# Reshaping a minibinder against Vibrio immunity protein 26

The starting design is a 94-residue minibinder that lays its second and third helices, and the acidic loop between them, against immunity protein 26 from Vibrio. The structures and binding effects described here may be plausible, but all are predictions rather than measurements.

Starting design: HEERKRRKLRKLLEKFKRLFEELQRALKEGASTEEIRKLLRKLDKVSNKILRFVRDFDDDDDDDDDDEERKLFKKFFEYQADIQKIAISIEARQ

Target: MSRNWKPGNIVEIPLKNGIYAYGVIIESPLIAFSTLYFSEPQTEFDTLFNELSFKIWVMKHAISKRHWKVVGHIDVDIEKPVFYKFDLIPKRYSHYFDDQEVESSLDECIGLECAAVWDPEHVEERLFAVNLGKESIWEKSLRAENRA

Computed backbone of the complex, before any changes:
């Protein structure tokens, strides 16, 4: 449907201080991000996503004239993650995968990404922090052990 | 139609914003634990609808969103993270 959100499309994400990060679309709105960062734009993508940092849902406007641009395409078979959900009332954890929720414990959710949709600015903040070996405050806030 | 879906999502985001602002006022005014829990239940319900809609959403790859819509999405993300702080405050005080 969307030319920008075609699976396998590669997005280039300019960060502060002239650093570039890269994501690849698994399926709209799911993007996987490379562990690699660069001081200049890249044109070779064959090995860029061999190691992945994180996979999250991203708001659709992140790929637009004003934000991230599609710069390439690769055919990769990247495994979709199991997310966790946390309901406040009643306080309840669940695993979320392919529109199915399965009630679970906190312990079973540790290490999973939260089923949240990220705007591009907070993704950029997270990417920049990870490049420095740090955790963004939003990444920390959304860890399963920090919700209850 | 994509136009109908976008309008529905906009309405959900606006409802979420109104409920979150109501929650903030209720906390500032010292509302009861039960009143806060009612607001949190409404926020959870709307949040789940938004998340489901975004997952089932057909992409509008050629449309630029307006500045107000972008602000609503950014606020929604922050609310997803910030609600935890409010829930912790409720357990500690009320």
């Amino acid at each position: 449907m969307s030319r920008n959100w075609k699976p396998g499309n590669i997005v280039e994400i300019p960060l502060k201080n002239g650093i570039y990060a890269y994501g690849v679309i698994i399926e709209s709105p799911l993007i996987a991000f490379s562990t690699l960062y660069f001081s200049e734009p890249q044109t070779e993508f064959d090995t860029l996503f061999n190691e992945l940092s994180f996979k999250i849902w991203v708001m659709k406007h992140a790929i637009s004239k004003r934000h991230w641009k599609v710069v390439g395409h690769i055919d990769v078979d990247i495994e979709k993650p199991v997310f966790y959900k946390f309901d406040l009332i009643p306080k309840r954890y669940s695993h979320y995968f392919d529109d199915q929720e399965v009630e679970s414990s906190l312990d079973e959710c540790i290490g999973l990404e939260c089923a949240a949709v990220w705007d591009p600015e907070h993704v950029e903040e997270r990417l920049f922090a990870v490049n420095l070996g740090k955790e963004s405050i939003w990444e920390k806030s959304l860890r399963a052990e920090n919700r209850a | 139609h994509e136009e109908r879906k976008r309008r529905k999502l906009r309405k959900l985001l606006e409802k979420f914003k109104r409920l979150f602002e109501e929650l903030q006022r209720a906390l500032k005014e010292g509302a009861s634990t039960e009143e806060i829990r009612k607001l949190l239940r409404k926020l959870d319900k709307v949040s789940n609808k938004i998340l489901r809609f975004v997952r089932d959403f057909d992409d509008d790859d050629d449309d630029d969103d307006d500045d107000e819509e972008r602000k609503l999405f950014k606020k929604f993300f922050e609310y997803q993270a910030d609600i935890q702080k409010i829930a912790i405050s409720i357990e500690a005080r009320q």

On binder helix 2, R37, L40, R41 and D44 gather around target L88 and I89, while L51 and V54 cover target V117. Binder R55 reaches target W57, Y96 and D99, and the loop passes target K60 and H61. On helix 3, F73 meets target M59 and H61, and K74, F77, E78 and A81 face a surface formed by target W118, D119, H122, W138 and L142.

Each step makes substitutions in the parent, the best design so far.

## 1. D64E/F77D

With D64E/F77D, predicted affinity falls sharply. Loop residue D64 has no steady partner, but F77 rests against target W118, H122, W138 and L142. The variant cannot be placed on the target with confidence. The likelier cause is a small, charged aspartate facing that largely nonpolar surface, although the two substitutions are not separated.

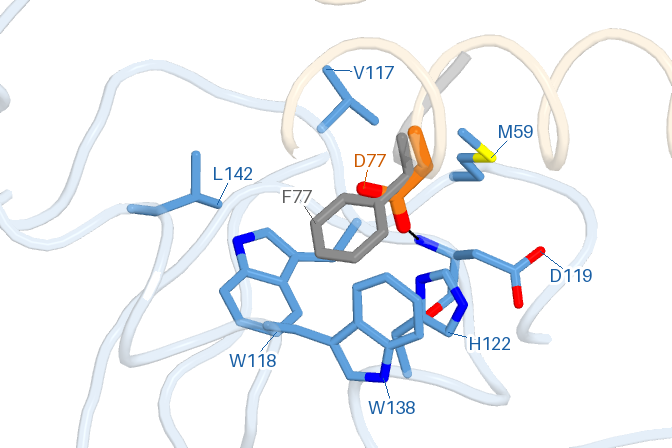
F77D beside target W118, H122, W138 and L142, with the old side chain gray, the new one orange and target residues blue. Dashes in these pictures mark polar contacts in a single prediction; the description keeps to bonds found in a majority of the models.

## 2. D44L/Q84Y

D44L/Q84Y lowers predicted affinity. On helix 2, D44 hydrogen-bonds to the backbone of target L88 and I89; a leucine side chain cannot do this and lies against target D87 instead. On helix 3, Y84 keeps glutamine's contacts with target N146 and R147 and adds S141, but gives up the bond to the N146 backbone. Lost hydrogen bonding at either site could explain the decline.

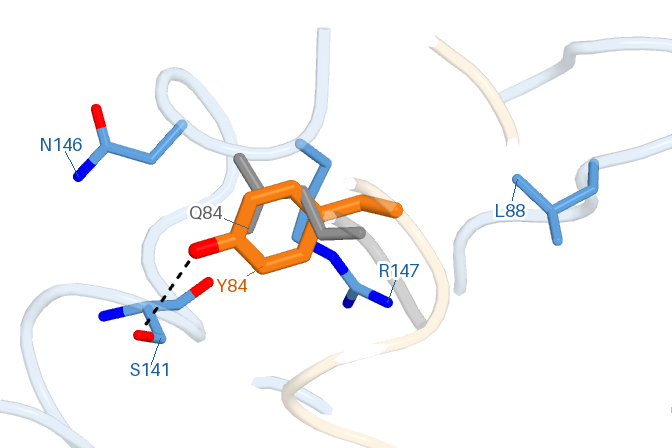
Q84Y with target L88, S141, N146 and R147.

## 3. V54I/F77D

The pair V54I/F77D brings a steep fall in predicted affinity. No reliable pose remains to show whether isoleucine keeps the contact between V54, on helix 2, and target V117. Since it adds only one carbon, and F77D also appears in step 1, suspicion rests mainly on the loss of the aromatic ring.

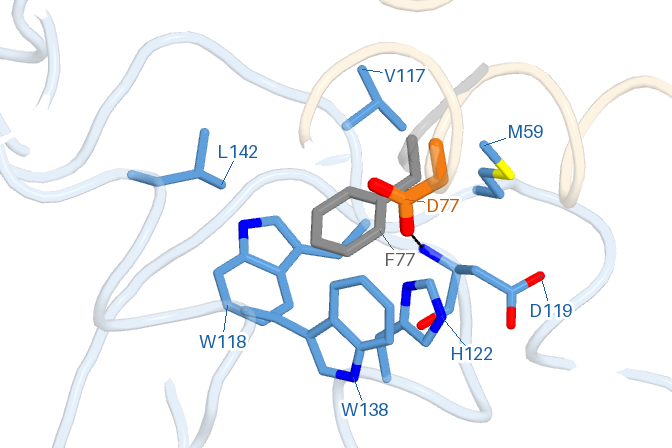
F77D among target M59, V117, W118, H122, W138 and L142.

## 4. K74L/F77W

When K74L/F77W is introduced into helix 3, predicted affinity drops far below the parent's. K74 normally lies along target D119 and H122, next to the surface that F77 covers, but the variant has no dependable placement. Leucine removes a positive charge near an acidic residue, and tryptophan may be too bulky for phenylalanine's space. Either could be responsible.

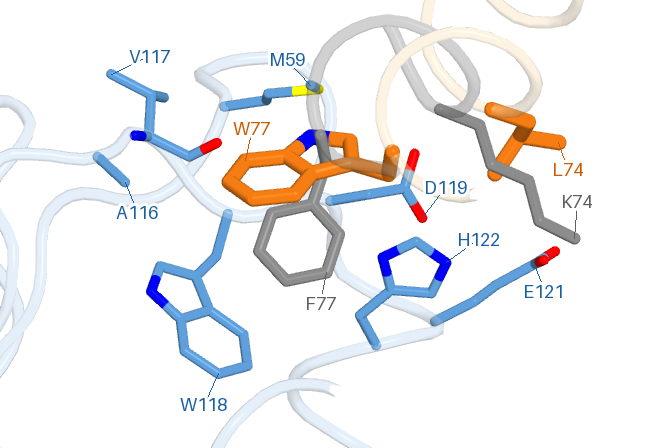
K74L/F77W near target W118, D119, E121 and H122.

## 5. K74T

K74T alone makes predicted affinity fall. The pose becomes uncertain, so threonine's contacts are unknown. Short, neutral and branched near the backbone, it probably cannot match lysine's reach toward target D119 and H122, and it is less suited to a helix.

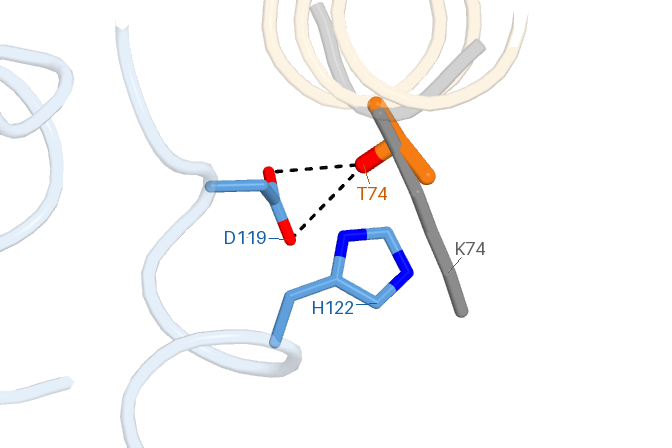
K74T opposite target D119 and H122.

## 6. L51M/F57Y

L51M/F57Y leaves predicted affinity about level, and the starting design remains the parent. On helix 2, methionine covers target A116 and V117 just as leucine does. In the loop, tyrosine stays against target K60 and adds a hydrogen bond to it through its own backbone. Both substitutions largely preserve side-chain character, and extra contacts, such as binder V54 with target M59, bring no clear benefit.

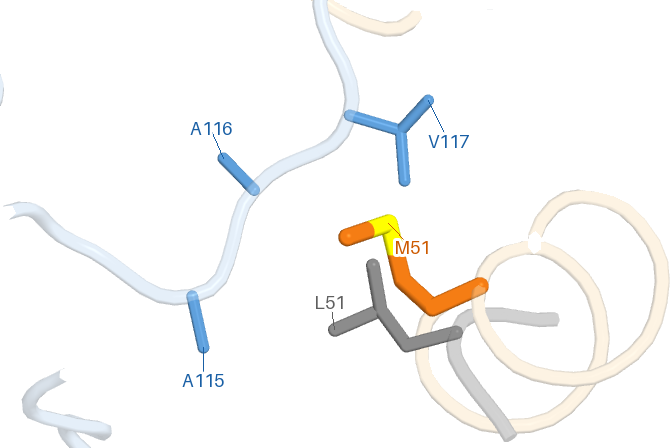
L51M alongside target A115, A116 and V117.

## 7. D59P

With D59P, predicted affinity rises, and the variant becomes the parent. The loop aspartate only grazes target S2, whereas proline settles against target K60. Nearby, the backbone of binder R55 gains a hydrogen bond to K60, and binder D58 and D61 bond to the backbone of target S2 and N4, respectively.

Proline restricts backbone motion, so it may hold this flexible loop in a shape that suits the target's N-terminus. That appears to outweigh some contacts lost by binder Q80 and A81.

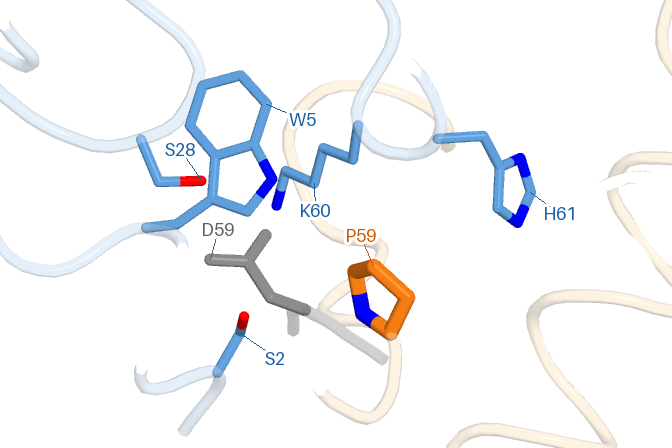
D59P with target S2, W5, S28, K60 and H61.

## 8. D44E/Q84P

D44E/Q84P raises predicted affinity, and both substitutions are carried forward. In this model, E44 loses aspartate's bonds to the backbone of target L88 and I89 and sits near the like-charged target D87. The parent's Q84 touches target F86, L88 and R147 and bonds to the R147 backbone; proline simply rests against target N146 and R147.

These local changes do not explain the gain. A small shift in seating may contribute, since binder L40 regains target L88, and binder Q80 recovers its contact with target A116 and its backbone hydrogen bond to R147. Neither substitution can be credited alone.

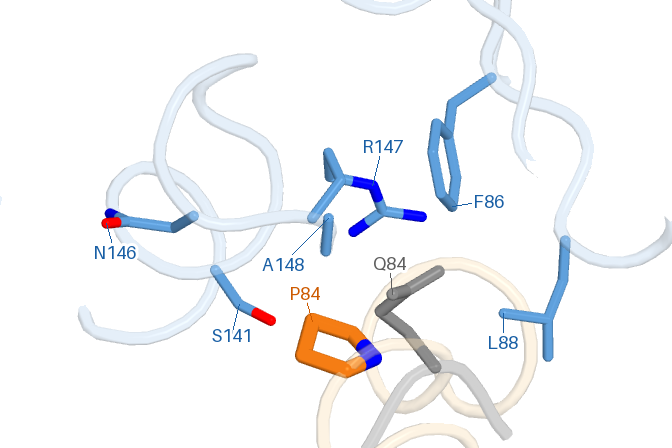
Q84P near target F86, L88, N146 and R147.

## 9. E44W/F77Y

After E44W/F77Y, predicted affinity falls a long way. Tryptophan removes the negative charge near target D87 but adds considerable bulk. Tyrosine adds a hydroxyl to the ring facing target W118, H122, W138 and L142, where it may lack room or a bonding partner. With two changes and no trustworthy pose, the cause stays open.

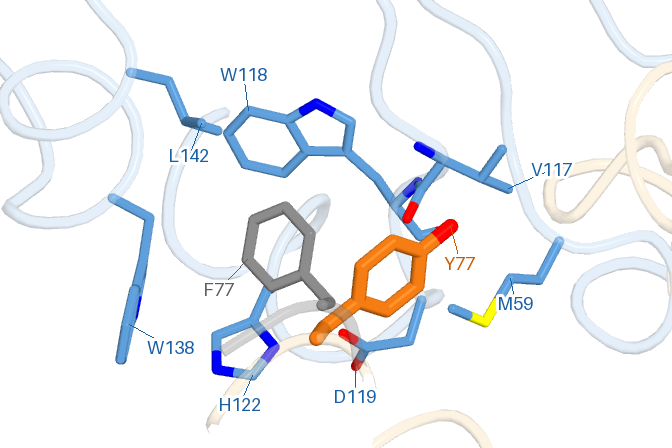
F77Y laid onto the parent's pose, beside target W118, H122, W138 and L142.

## 10. D64G/K74V

D64G/K74V sends predicted affinity sharply down. In this parent, K74 touches target D119 and H122 and forms a salt bridge with target E121, while D64 still has no steady contact. The variant's placement is unresolved. Valine cannot supply lysine's charge or reach, which fits step 5, and glycine may add to the cost by loosening the loop.

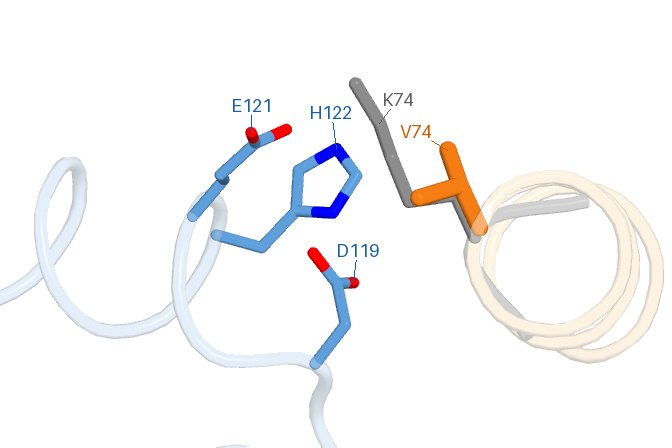
K74V laid onto the parent's pose, with target D119, E121 and H122.

## 11. A81N

The single substitution A81N lowers predicted affinity. This helix 3 alanine sits against target W138 and L142. Asparagine keeps both contacts and adds a hydrogen bond to target S141, while binder I83 loses touch with target F86. The new bond may not repay the cost of fitting a larger, polar group against hydrophobic neighbors.

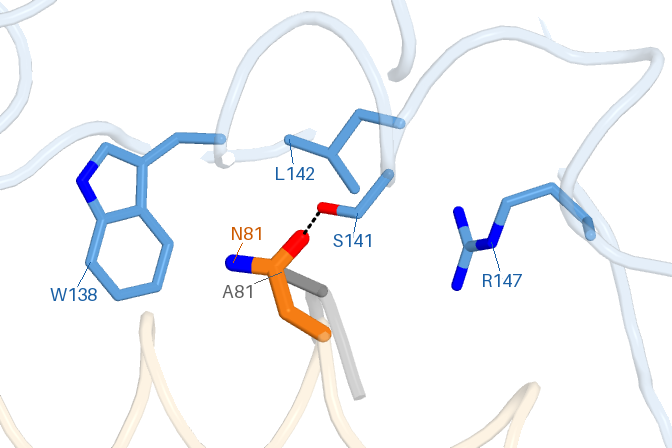
A81N among target W138, S141, L142 and R147.

## 12. F77P

F77P produces a large fall in predicted affinity. The ring that covers target W118, H122, W138 and L142 is gone, and no convincing pose emerges. This step isolates position 77, although proline could do its damage by bending helix 3 as well as by removing that packing.

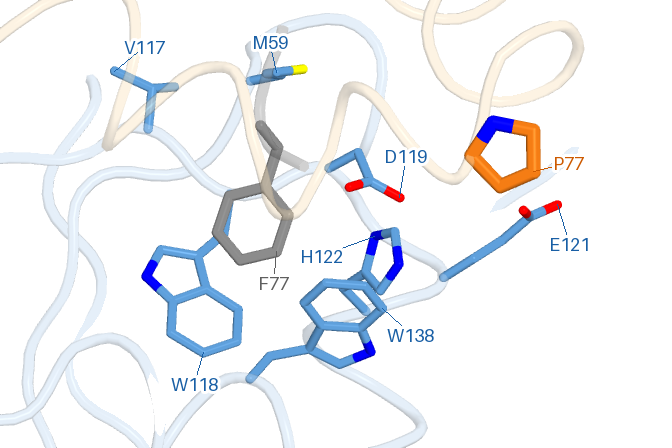
F77P laid onto the parent's pose, near target M59, W118, H122 and W138.

## 13. F57M/I88R

With F57M/I88R, predicted affinity rises, giving a new parent. Methionine keeps the loop's hydrogen bond to target K60, which comes from the binder backbone and needs no particular side chain. Position 88 on helix 3 has no steady target contact before or after. Binder P59 gains a contact with target S2, but that offers little explanation and does not show which substitution helps.

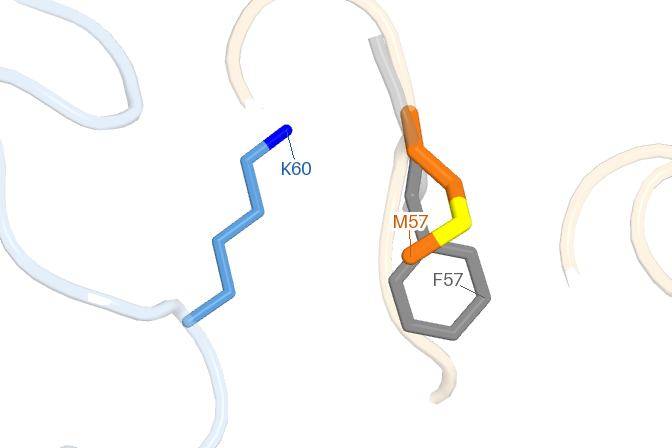
F57M next to target K60.

## 14. M57Q/A87W

M57Q/A87W makes little difference to predicted affinity, so the parent stays. Glutamine preserves the backbone bond to target K60. On helix 3, tryptophan keeps alanine's contact with target L88 and extends to target K91. Elsewhere, binder E78 gains a hydrogen bond to target H122, and binder P59 loses target S2. These changes may be minor or may cancel.

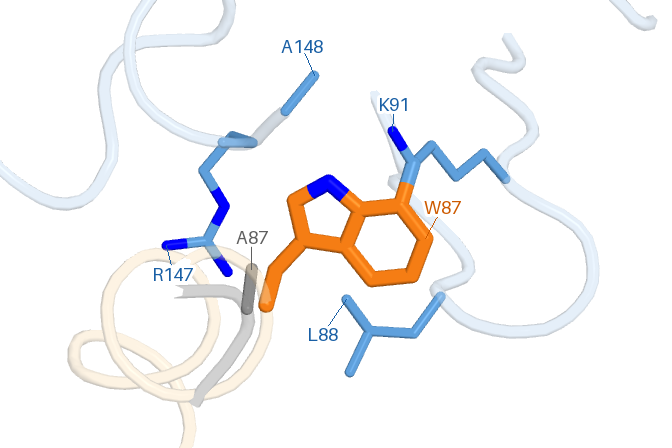
A87W with target L88, K91, R147 and A148.

## 15. N48E

Under N48E, predicted affinity holds roughly steady, and the substitution is not kept. This helix 2 asparagine hydrogen-bonds to target K85. Glutamate could in principle form a salt bridge there, but in the model it loses the bond and lies near the like-charged target E101. The contacts do not explain why this costs so little.

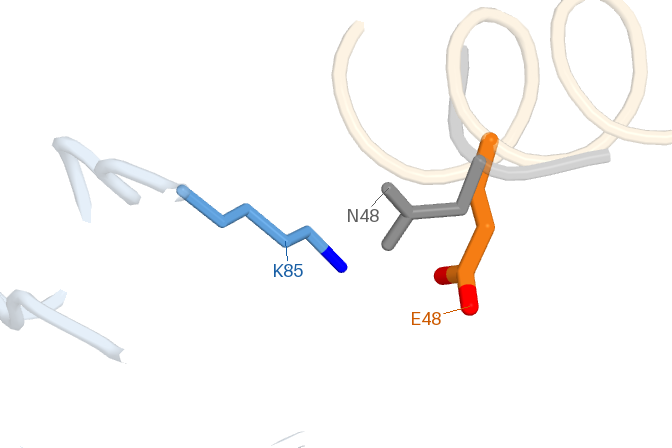
N48E beside target K85.

## The final design and what the target favors

The best design comes from step 13 and carries D44E/F57M/D59P/Q84P/I88R. Its predicted affinity is far above the starting design's, and its interface is modelled with confidence.

Final design: HEERKRRKLRKLLEKFKRLFEELQRALKEGASTEEIRKLLRKLEKVSNKILRFVRDMDPDDDDDDDDEERKLFKKFFEYQADIPKIARSIEARQ

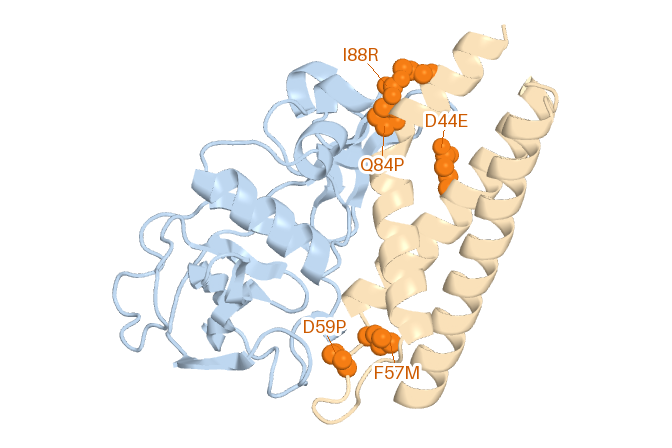
The final complex, with the target pale blue, the binder pale orange and side chains that differ from the start as orange spheres.

The predictions favor a helix 3 with phenylalanine at 77 against target W118, H122, W138 and L142, a small alanine at 81, and a long, positive lysine at 74 near target D119 and E121. On helix 2, they are consistent with nonpolar side chains at 51 and 54 over target V117 and an acidic one at 44, where the final model shows glutamate bonding to the backbone of target L88 and I89.

In the loop, they favor proline at 59 against target K60, with neighboring aspartates bonding to the target's N-terminus, while position 57 appears tolerant. E44 with P84, and M57 with R88, are supported only as pairs. The changes to avoid, on these predictions, are replacing F77, putting a shorter neutral residue at 74, and trading the alanine at 81 for a larger polar side chain, even one that adds a hydrogen bond.